# Side-chain swaps in a minibinder for a flavodoxin-like protein

The target is a flavodoxin-like domain-containing protein from the Asgard archaea, possibly a single domain of it.

Target sequence: MKILITYYSLSGNTEKIATHMKNALENYEVELIKIENLDSSLIKDYDLVLLGSGVYAGSVHKSVKKLIKNIEVFPPKFALFDTHSSEDAAHHKDAFKKIKKTILGNNCEIVGEFDCLGENKGISEQKQLEQIKNLPEDKQKEAKKQLKRIKGHPNEEDLKKAMEFVRSLI

Starting binder, 79 residues: GRSRRIRRLARRARRVRTPAELVSLAQEIMEDSRRNDDDDDDDDNIYEDVLELAEDDGEFNPEFRIAFDFLYNIFSSRQ

Predicted structure:
């Protein structure tokens, strides 16, 4: 069984998850490739593709959409994963909606989906608090609560769950 | 049309320099998405298209993409 893990990661949250997924599959032929470095013509050579992205404004990154659009010969199986910054499932549950339509429309199987929280890496907490001060007061309280909730994610529990998830696919 | 709105917002995104401007922009994009979200085939939110166009010029600060996403979630929350 030959496995590809490919992903888009802006600040490293999704990359951290993908790296631990690879480590959980040490007895398998697994390639870990950033989506910007992936040649889409080679995707047909894998039995299972783990496709990941951060969620940005409720959607996966455009590079994921571009990859799926450019696949000429689809692999038989996909699993999907994302990292996001919201406890409200409505903000991320449809992130792969169009991707799933295309995958299923090409007779592929989606064998699983995984998601977890990710903190806002790449921007200081001080800068985020300054941005929050410019929100209406009721939104300021919600924003501070959310910032606290995502702090430290992906954490050790998230990584353990990601590893358990990928082991369950094989 | 939609393309004109995306180009206008992307130009504005490239000029954002203050937290207040960033919050104002995120709020405007969220309100625009709510008003124009009727097509199932094109019901993608406008945020990603705006950010992608702004980033194509190579001068858009990646830090602001992270901040946009956070603010988008806050403005879109109905919890």
């Amino acid at each position: 069984m030959k496995i590809l893990i490919t992903y888009y990661s802006l600040s490293g949250n999704t990359e951290k998850i993908a790296t631990h997924m690879k480590n959980a599959l040490e007895n398998y032929e697994v390639e870990l490739i950033k989506i910007e470095n992936l040649d889409s013509s080679l995707i047909k050579d894998y039995d299972l593709v783990l496709l990941g992205s951060g969620v940005y404004a409720g959607s996966v990154h455009k590079s994921v959409k571009k990859l799926i659009k450019n696949i000429e010969v689809f692999p038989p199986k996909f699993a999907l994963f994302d990292t996001h910054s919201s406890e409200d499932a409505a903000h991320h549950k449809d992130a792969f909606k169009k991707i799933k339509k295309t995958i299923l429309g090409n007779n592929c199987e989606i064998v699983g989906e995984f998601d977890c929280l990710g903190e806002n890496k790449g921007i200081s907490e001080q800068k985020q608090l300054e941005q929050i001060k410019n929100l209406p007061e009721d939104k300021q309280k919600e924003a501070k609560k959310q910032l606290k909730r995502i702090k430290g994610h992906p954490n050790e529990e998230d990584l353990k769950k990601a590893m358990e998830f990928v082991r369950s696919l094989i | 049309g939609r393309s004109r709105r995306i180009r206008r917002l992307a130009r504005r995104a490239r000029r954002v320099r203050t937290p207040a401007e960033l919050v104002s922009l995120a709020q405007e994009i969220m309100e625009d998405s709510r008003r124009n979200d009727d097509d199932d085939d094109d019901d993608d939110n406008i945020y990603e298209d705006v950010l992608e166009l702004a980033e194509d010029d190579g001068e858009f600060n990646p830090e602001f993409r992270i901040a946009f996403d956070f603010l988008y979630n806050i403005f879109s929350s109905r919890q």

The site spans the target's loops around Leu10, Tyr56, Ser85 and Ile123 and a largely helical stretch from Lys127 to Leu147. The binder meets it mainly through its fourth helix. All structures and binding effects here are computed; none is measured. Each trial is compared with the working design, the best so far.

## Trial 1

What happens to binding when the binder carries Asn45Lys and Phe70Ile? It probably stays level.

The binder's loop residue 45 loses its hydrogen bond to the target's Ala57 backbone. In helix 4, Phe70 lies against the target's Asn120, Ile132, Ala143, Gln146 and Leu147, whereas the smaller isoleucine only grazes Gln131. New hydrogen bonds from the binder's helix 3 may compensate. Neither swap is kept.

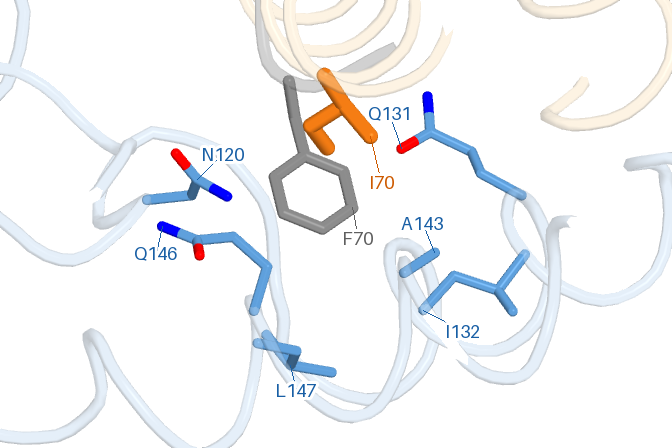
Phe70Ile, with the old side chain gray, the new one orange and target residues, including Ile132, Ala143 and Leu147, blue. The close-ups each come from a single predicted structure, whose polar contacts are dashed; only those that persist from model to model count as bonds in the text.

## Trial 2

Could Asp49Leu and Phe75Gln cost the binder some grip? No, the predicted grip stays much as before.

Binder position 49, in helix 3, makes no lasting contact either way. In helix 4, Gln75 rests on the target's Leu135 as phenylalanine does, suggesting that an aromatic ring is optional there. The starting design stays.

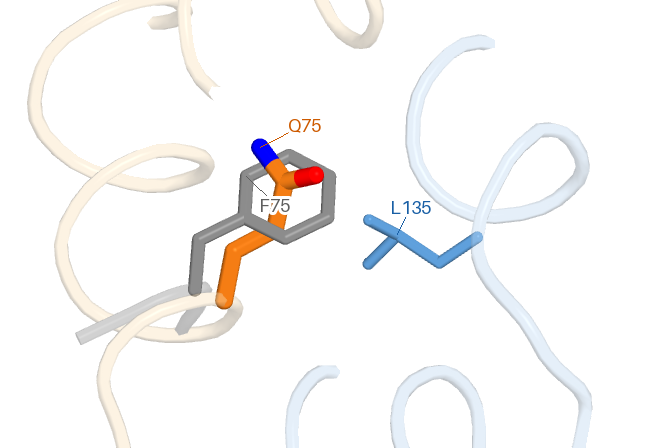
Phe75Gln beside the target's Leu135.

## Trial 3

How would Ala67Met and Asn73Ile change engagement with the target? They are predicted to strengthen it.

In the binder's helix 4, Ala67 hardly reaches the target's Ile123 and Gln131, while the longer methionine settles against both and Gln128. Ile73 trades asparagine's hydrogen bond to the target's Ser85 for packing against Ser85 and Ser86. Burying more nonpolar surface may explain the gain, though neither swap is tested alone. Both enter the working design.

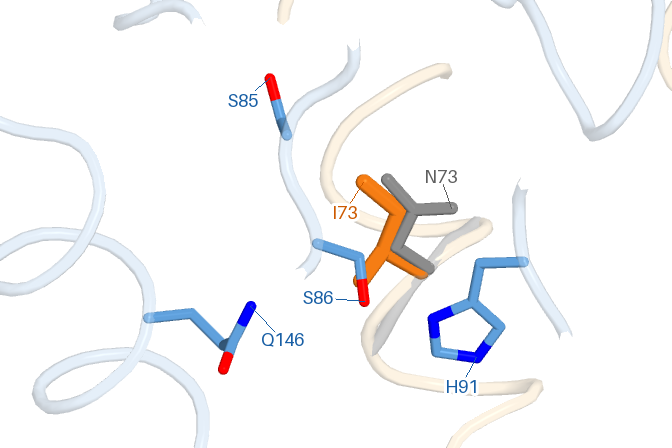
Asn73Ile near the target's Ser85, Ser86, His91 and Gln146.

## Trial 4

Do Ala20Phe and Glu63Lys hurt or help binding? They hurt, according to the prediction.

Binder position 20, in helix 2, only brushes the target's Asn134 with either side chain. Reversing the charge at 63, in helix 4, removes a salt bridge to the target's Lys127, leaving contact with Ile123. The binder's Pro19 also loses its packing on the target's Gln131 and Asn134. Either swap could be responsible, and both are dropped.

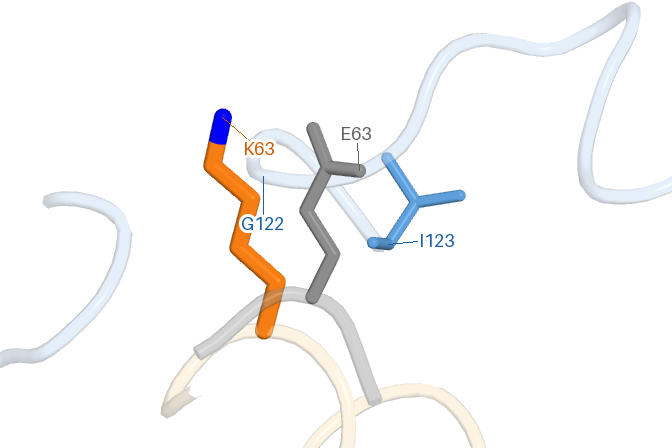
Glu63Lys near the target's Gly122 and Ile123, with the old binder overlaid on the new pose.

## Trial 5

How does the variant with Pro19Ser and Glu63Arg compare with the working design in affinity? It matches it closely in the prediction.

In the binder's helix 2, Ser19 still touches the target's Gln131 but loses proline's backbone hydrogen bond to it and the contact with Asn134. The binder's Arg63, like lysine, forfeits the salt bridge to the target's Lys127, so that loss alone seems insufficient to explain trial 4. Neither swap is kept.

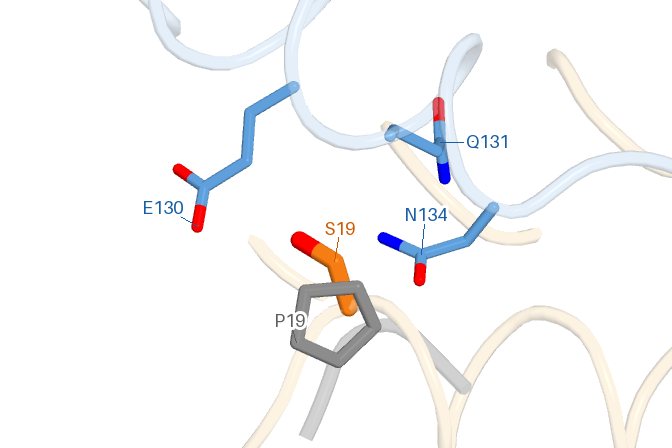
Pro19Ser beside the target's Glu130, Gln131 and Asn134.

## Trial 6

Does the variant with Ala20Gln and Ile74Lys bind less or more avidly? Far less, by prediction, and it cannot be placed reliably on the target.

The binder's Ala20 is peripheral, but Ile74, in helix 4, nestles among the target's Leu135, Lys139, Ala143 and Gln146. Putting a positive charge into this partly nonpolar patch, near another lysine, is the likelier problem, though no new contacts are available to confirm it. Both swaps are dropped.

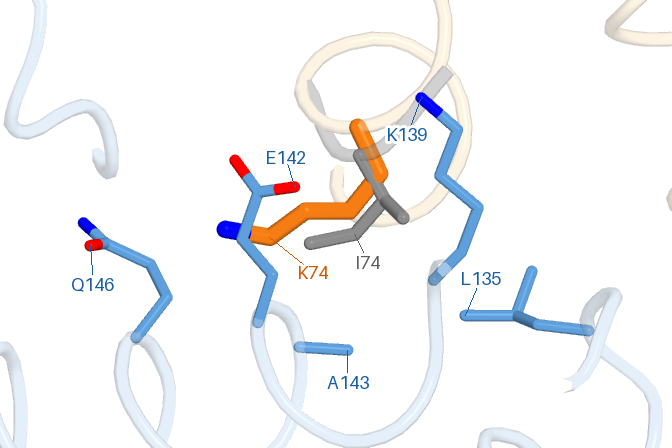
Ile74Lys among the target's Leu135, Lys139, Glu142, Ala143 and Gln146.

## Trial 7

What happens to binding with Ile66Leu and Gln79Met? It probably changes little.

In the binder's helix 4, Leu66 keeps isoleucine's contacts with the target's Asn120, Gly122 and Ile123 and adds Leu10, so either branched shape seems to fit. The binder's last residue loses a glancing contact with the target's Lys139. The working design stands.

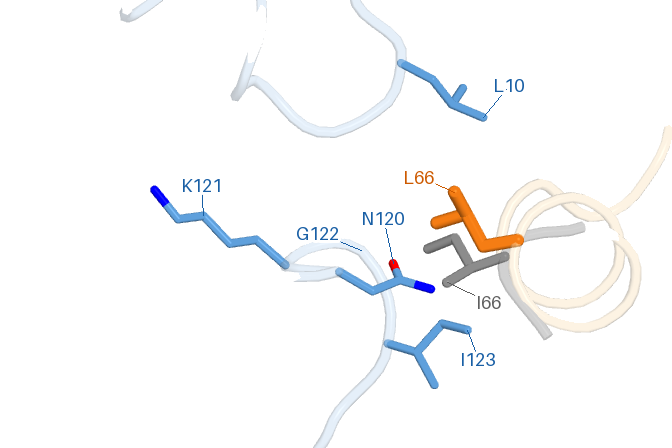
Ile66Leu between the target's Leu10 and its Asn120–Ile123 loop.

## Trial 8

Could Leu22Val and Phe75Trp loosen the binder's hold? No, the modelled hold stays about the same.

The shorter Val22, in the binder's helix 2, draws back from the target's Gln131. The binder's Trp75 retains the target's Leu135 and Pro136 and also reaches Lys139. There appears to be room for a larger ring, but the pair brings no net gain and is set aside.

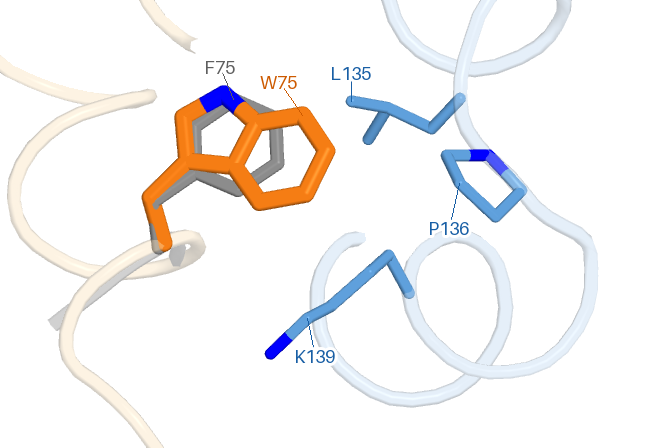
Phe75Trp against the target's Leu135, Pro136 and Lys139.

## Trial 9

How would Glu48Asp and Phe75Lys change engagement? They are predicted to weaken it sharply, leaving no trustworthy bound arrangement.

In the working design, Glu48 in helix 3 leans on the target's Tyr56, which the shorter aspartate might not reach. The binder's Lys75 would bring positive charge to the target's Leu135 and Pro136, near Lys139. Since glutamine is tolerated at 75, charge is a more plausible objection than polarity, but either swap may be at fault. Neither is kept.

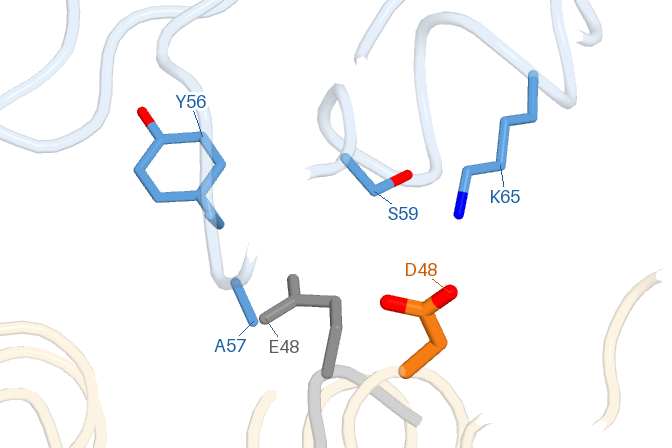
Glu48Asp near the target's Tyr56, Ala57, Ser59 and Lys65, with the variant overlaid on the earlier pose.

## Trial 10

Do Glu48Ile and Leu71Val hurt or help? Neither, as far as the prediction shows.

The binder's Ile48 shifts contact from the target's Tyr56 to Ala57 and Ser59, so an acid seems unnecessary there. In helix 4, Val71 keeps leucine's contact with the target's Leu135 and adds Gln131. The working design is unchanged.

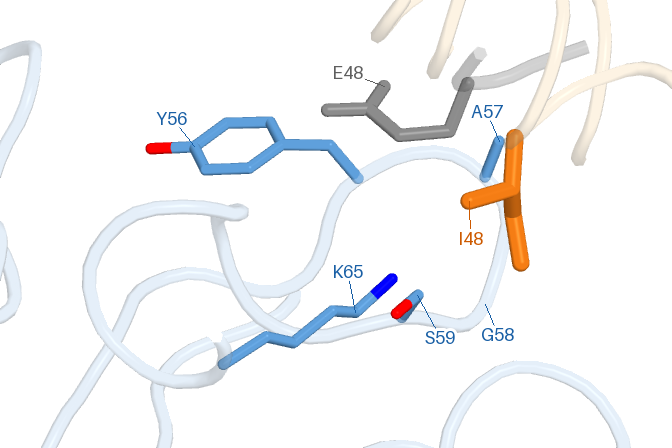
Glu48Ile beside the target's Tyr56–Ser59 loop and Lys65.

## Trial 11

How does the variant with Phe70Tyr and Ser76Val compare in affinity? It is predicted to fall far short, and its placement on the target is uncertain.

The binder's Phe70 sits against the target's Ile132, Ala143 and Gln146, where tyrosine's hydroxyl might be crowded or buried without a partner. At the end of helix 4, valine cannot make Ser76's side-chain hydrogen bond to the target's His91. The two possible costs cannot be separated, and both swaps are dropped.

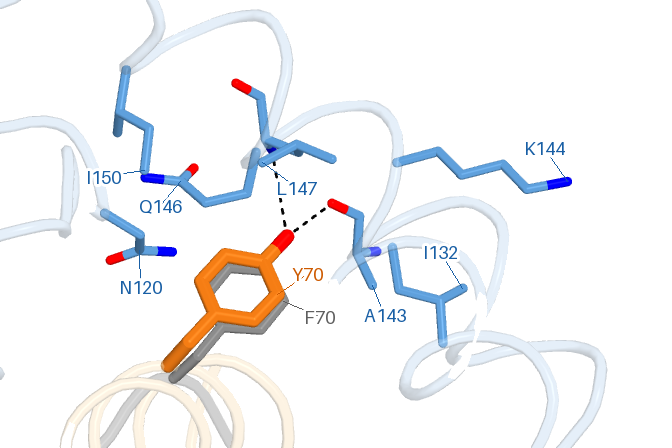
Phe70Tyr among target residues including Ile132, Ala143, Gln146 and Leu147.

## Trial 12

Does the variant with Glu52Val and Tyr72Trp bind less or more avidly? About equally, in the model.

In the binder's helix 3, Val52 touches the target's Lys62 just as glutamate does. In helix 4, Trp72 extends tyrosine's contact with the target's Ala57 to Gly58 and His91. The broader footprint brings no evident benefit, and neither swap is kept.

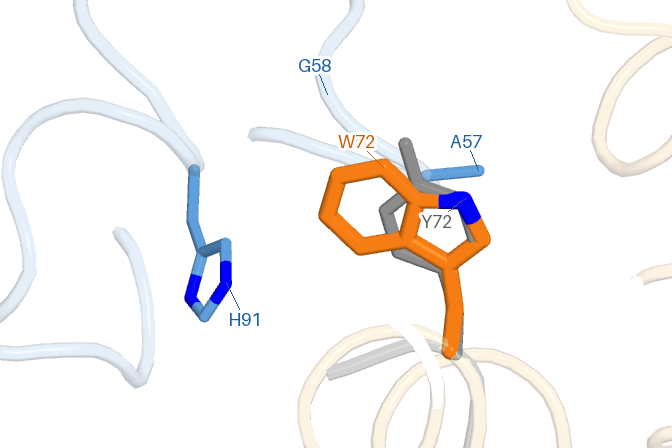
Tyr72Trp near the target's Ala57, Gly58 and His91.

## Trial 13

What happens to binding with Asp56Glu and Phe75Leu? It probably improves.

In the binder's helix 3, Glu56 loses aspartate's salt bridge to the target's Lys62, while the binder's Asp49 forms one instead. The binder's Leu75 covers the target's Leu135 and Pro136 as phenylalanine does. Leucine may suit this nonpolar patch better, but the contacts do not clearly explain the gain. Both swaps join the working design.

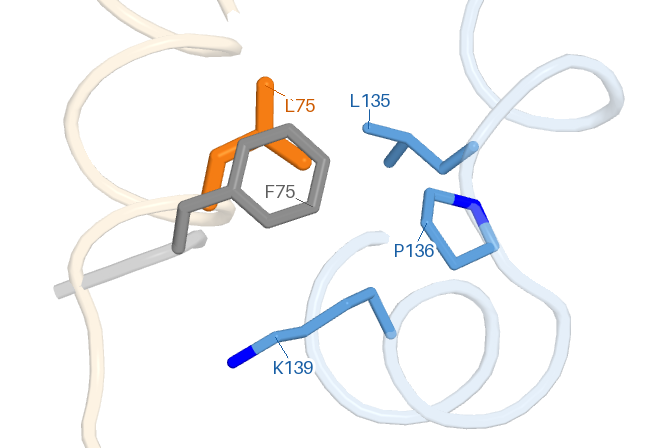
Phe75Leu beside the target's Leu135, Pro136 and Lys139.

## Trial 14

Could Gln27Arg and Arg65Met cost the binder some grip? Yes, the predicted grip loosens.

Binder position 27, in helix 2, only skims the target's Pro136 either way. In helix 4, Met65 keeps arginine's contact with the target's Leu10 and adds Tyr56, but gives up a charged, hydrogen-bonding tip. Salt bridges elsewhere rearrange, and the contacts offer no clear cause. Both swaps are dropped.

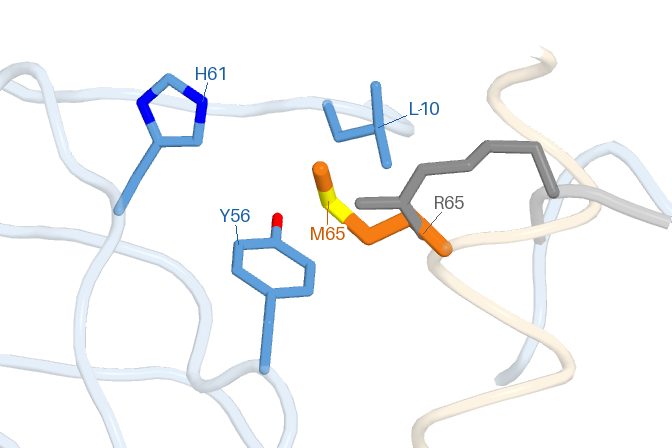
Arg65Met near the target's Leu10, Tyr56 and His61.

## Trial 15

How would Tyr47Trp and Asp69Asn change engagement? They are expected to strengthen it.

In the binder's helix 3, Tyr47 rests on the target's Tyr56 and Ala57, whereas tryptophan merely brushes Ala57. In helix 4, Asn69 keeps aspartate's contact with Tyr56 and adds a hydrogen bond to the Ala57 backbone, as does the binder's Asn45. A neutral amide can both donate and accept hydrogen bonds and may be easier to bury here, though its effect is not isolated. Both swaps are carried forward.

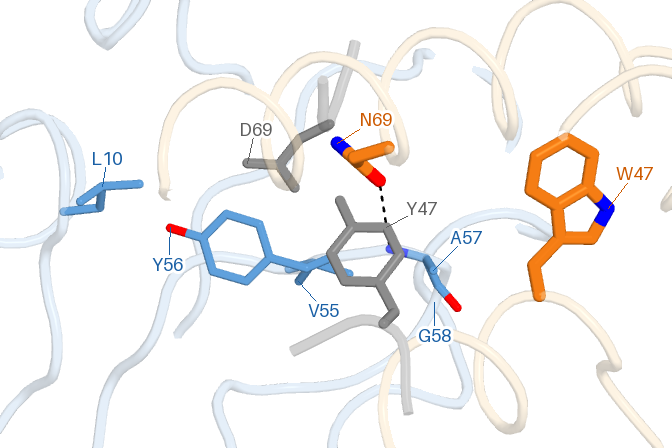
Asp69Asn and Tyr47Trp near the target's Leu10 and Val55–Gly58 loop.

## Trial 16

Do Leu22Ile and Gln27Arg hurt or help? Neither, by prediction.

The binder's position 22 stays at the fringe of the target's Gln131, while its Arg27 now hydrogen-bonds to the target's Asn134 backbone. Arginine's tolerance here points toward Arg65Met as the liability in trial 14, although the backgrounds differ. Neither swap is kept.

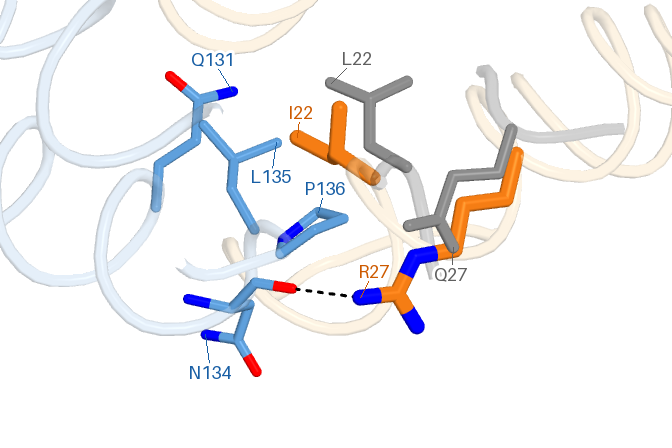
Gln27Arg and Leu22Ile near the target's Gln131, Asn134, Leu135 and Pro136.

## Trial 17

How does the variant with Leu71Ala and Arg78Pro compare in affinity? Its predicted affinity is close to the working design's.

The binder's Ala71 gives up leucine's packing on the target's Gln131 and Leu135, barely reaching the former. In the binder's tail, Pro78 grazes the target's Asp88, where arginine has no steady partner. As in trial 10, bulk at 71 appears dispensable. The working design stays.

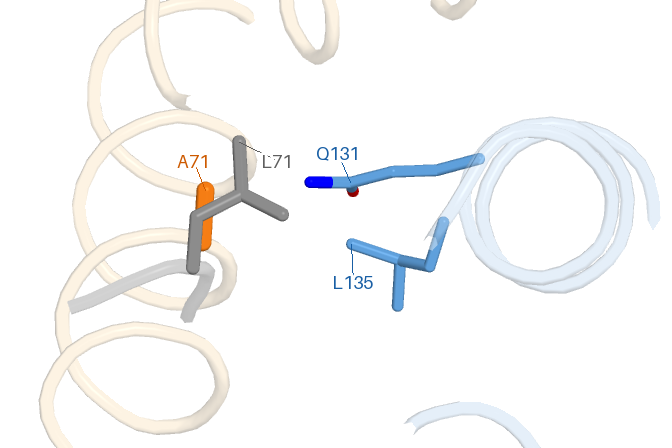
Leu71Ala beside the target's Gln131 and Leu135.

## The resulting design

The best design comes from trial 15 and carries Tyr47Trp, Asp56Glu, Ala67Met, Asp69Asn, Asn73Ile and Phe75Leu. It is predicted to bind far better than the starting design, with a confidently modelled interface.

Final binder: GRSRRIRRLARRARRVRTPAELVSLAQEIMEDSRRNDDDDDDDDNIWEDVLELAEEDGEFNPEFRIMFNFLYIILSSRQ

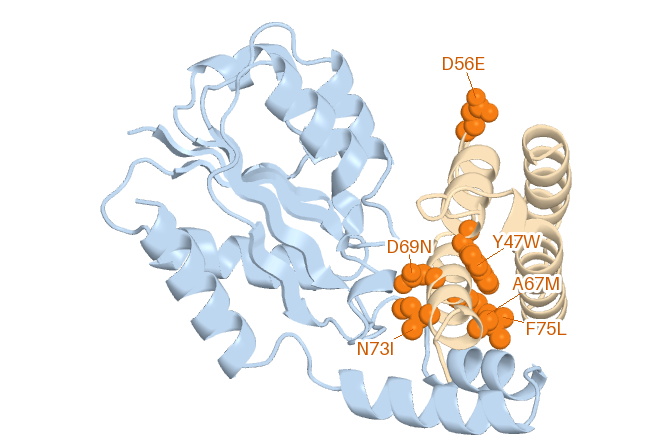
The final complex, with the target pale blue, the binder pale orange and side chains that differ from the start as orange spheres.

## What this target wants from a binder

The predictions favor a fourth helix with a mostly nonpolar face: isoleucine or leucine at 66 by the target's Gly122 and Ile123, Met67 against Ile123 and Gln131, and Ile73 over Ser85 and Ser86. The binder's Phe70 and Ile74 pack around the target's Ala143 and Gln146, with an uncharged residue, preferably leucine, at 75.

They also favor polar partners alongside that face: the binder's Asn69 for the target's Ala57 backbone, Ser76 for His91, and Arg65, which in the final model hydrogen-bonds to Tyr8 and His61. Binder positions 22 and 71 tolerate smaller side chains, while larger rings at 72 and 75 show no advantage.

The predictions argue most strongly against lysine at binder positions 74 or 75 and tyrosine at 70, and less strongly against methionine at 65 or lysine at 63. Every swap is tried with a partner, so these preferences remain inferences, and the accompanying changes at 20, 27, 48 and 76 may share the blame.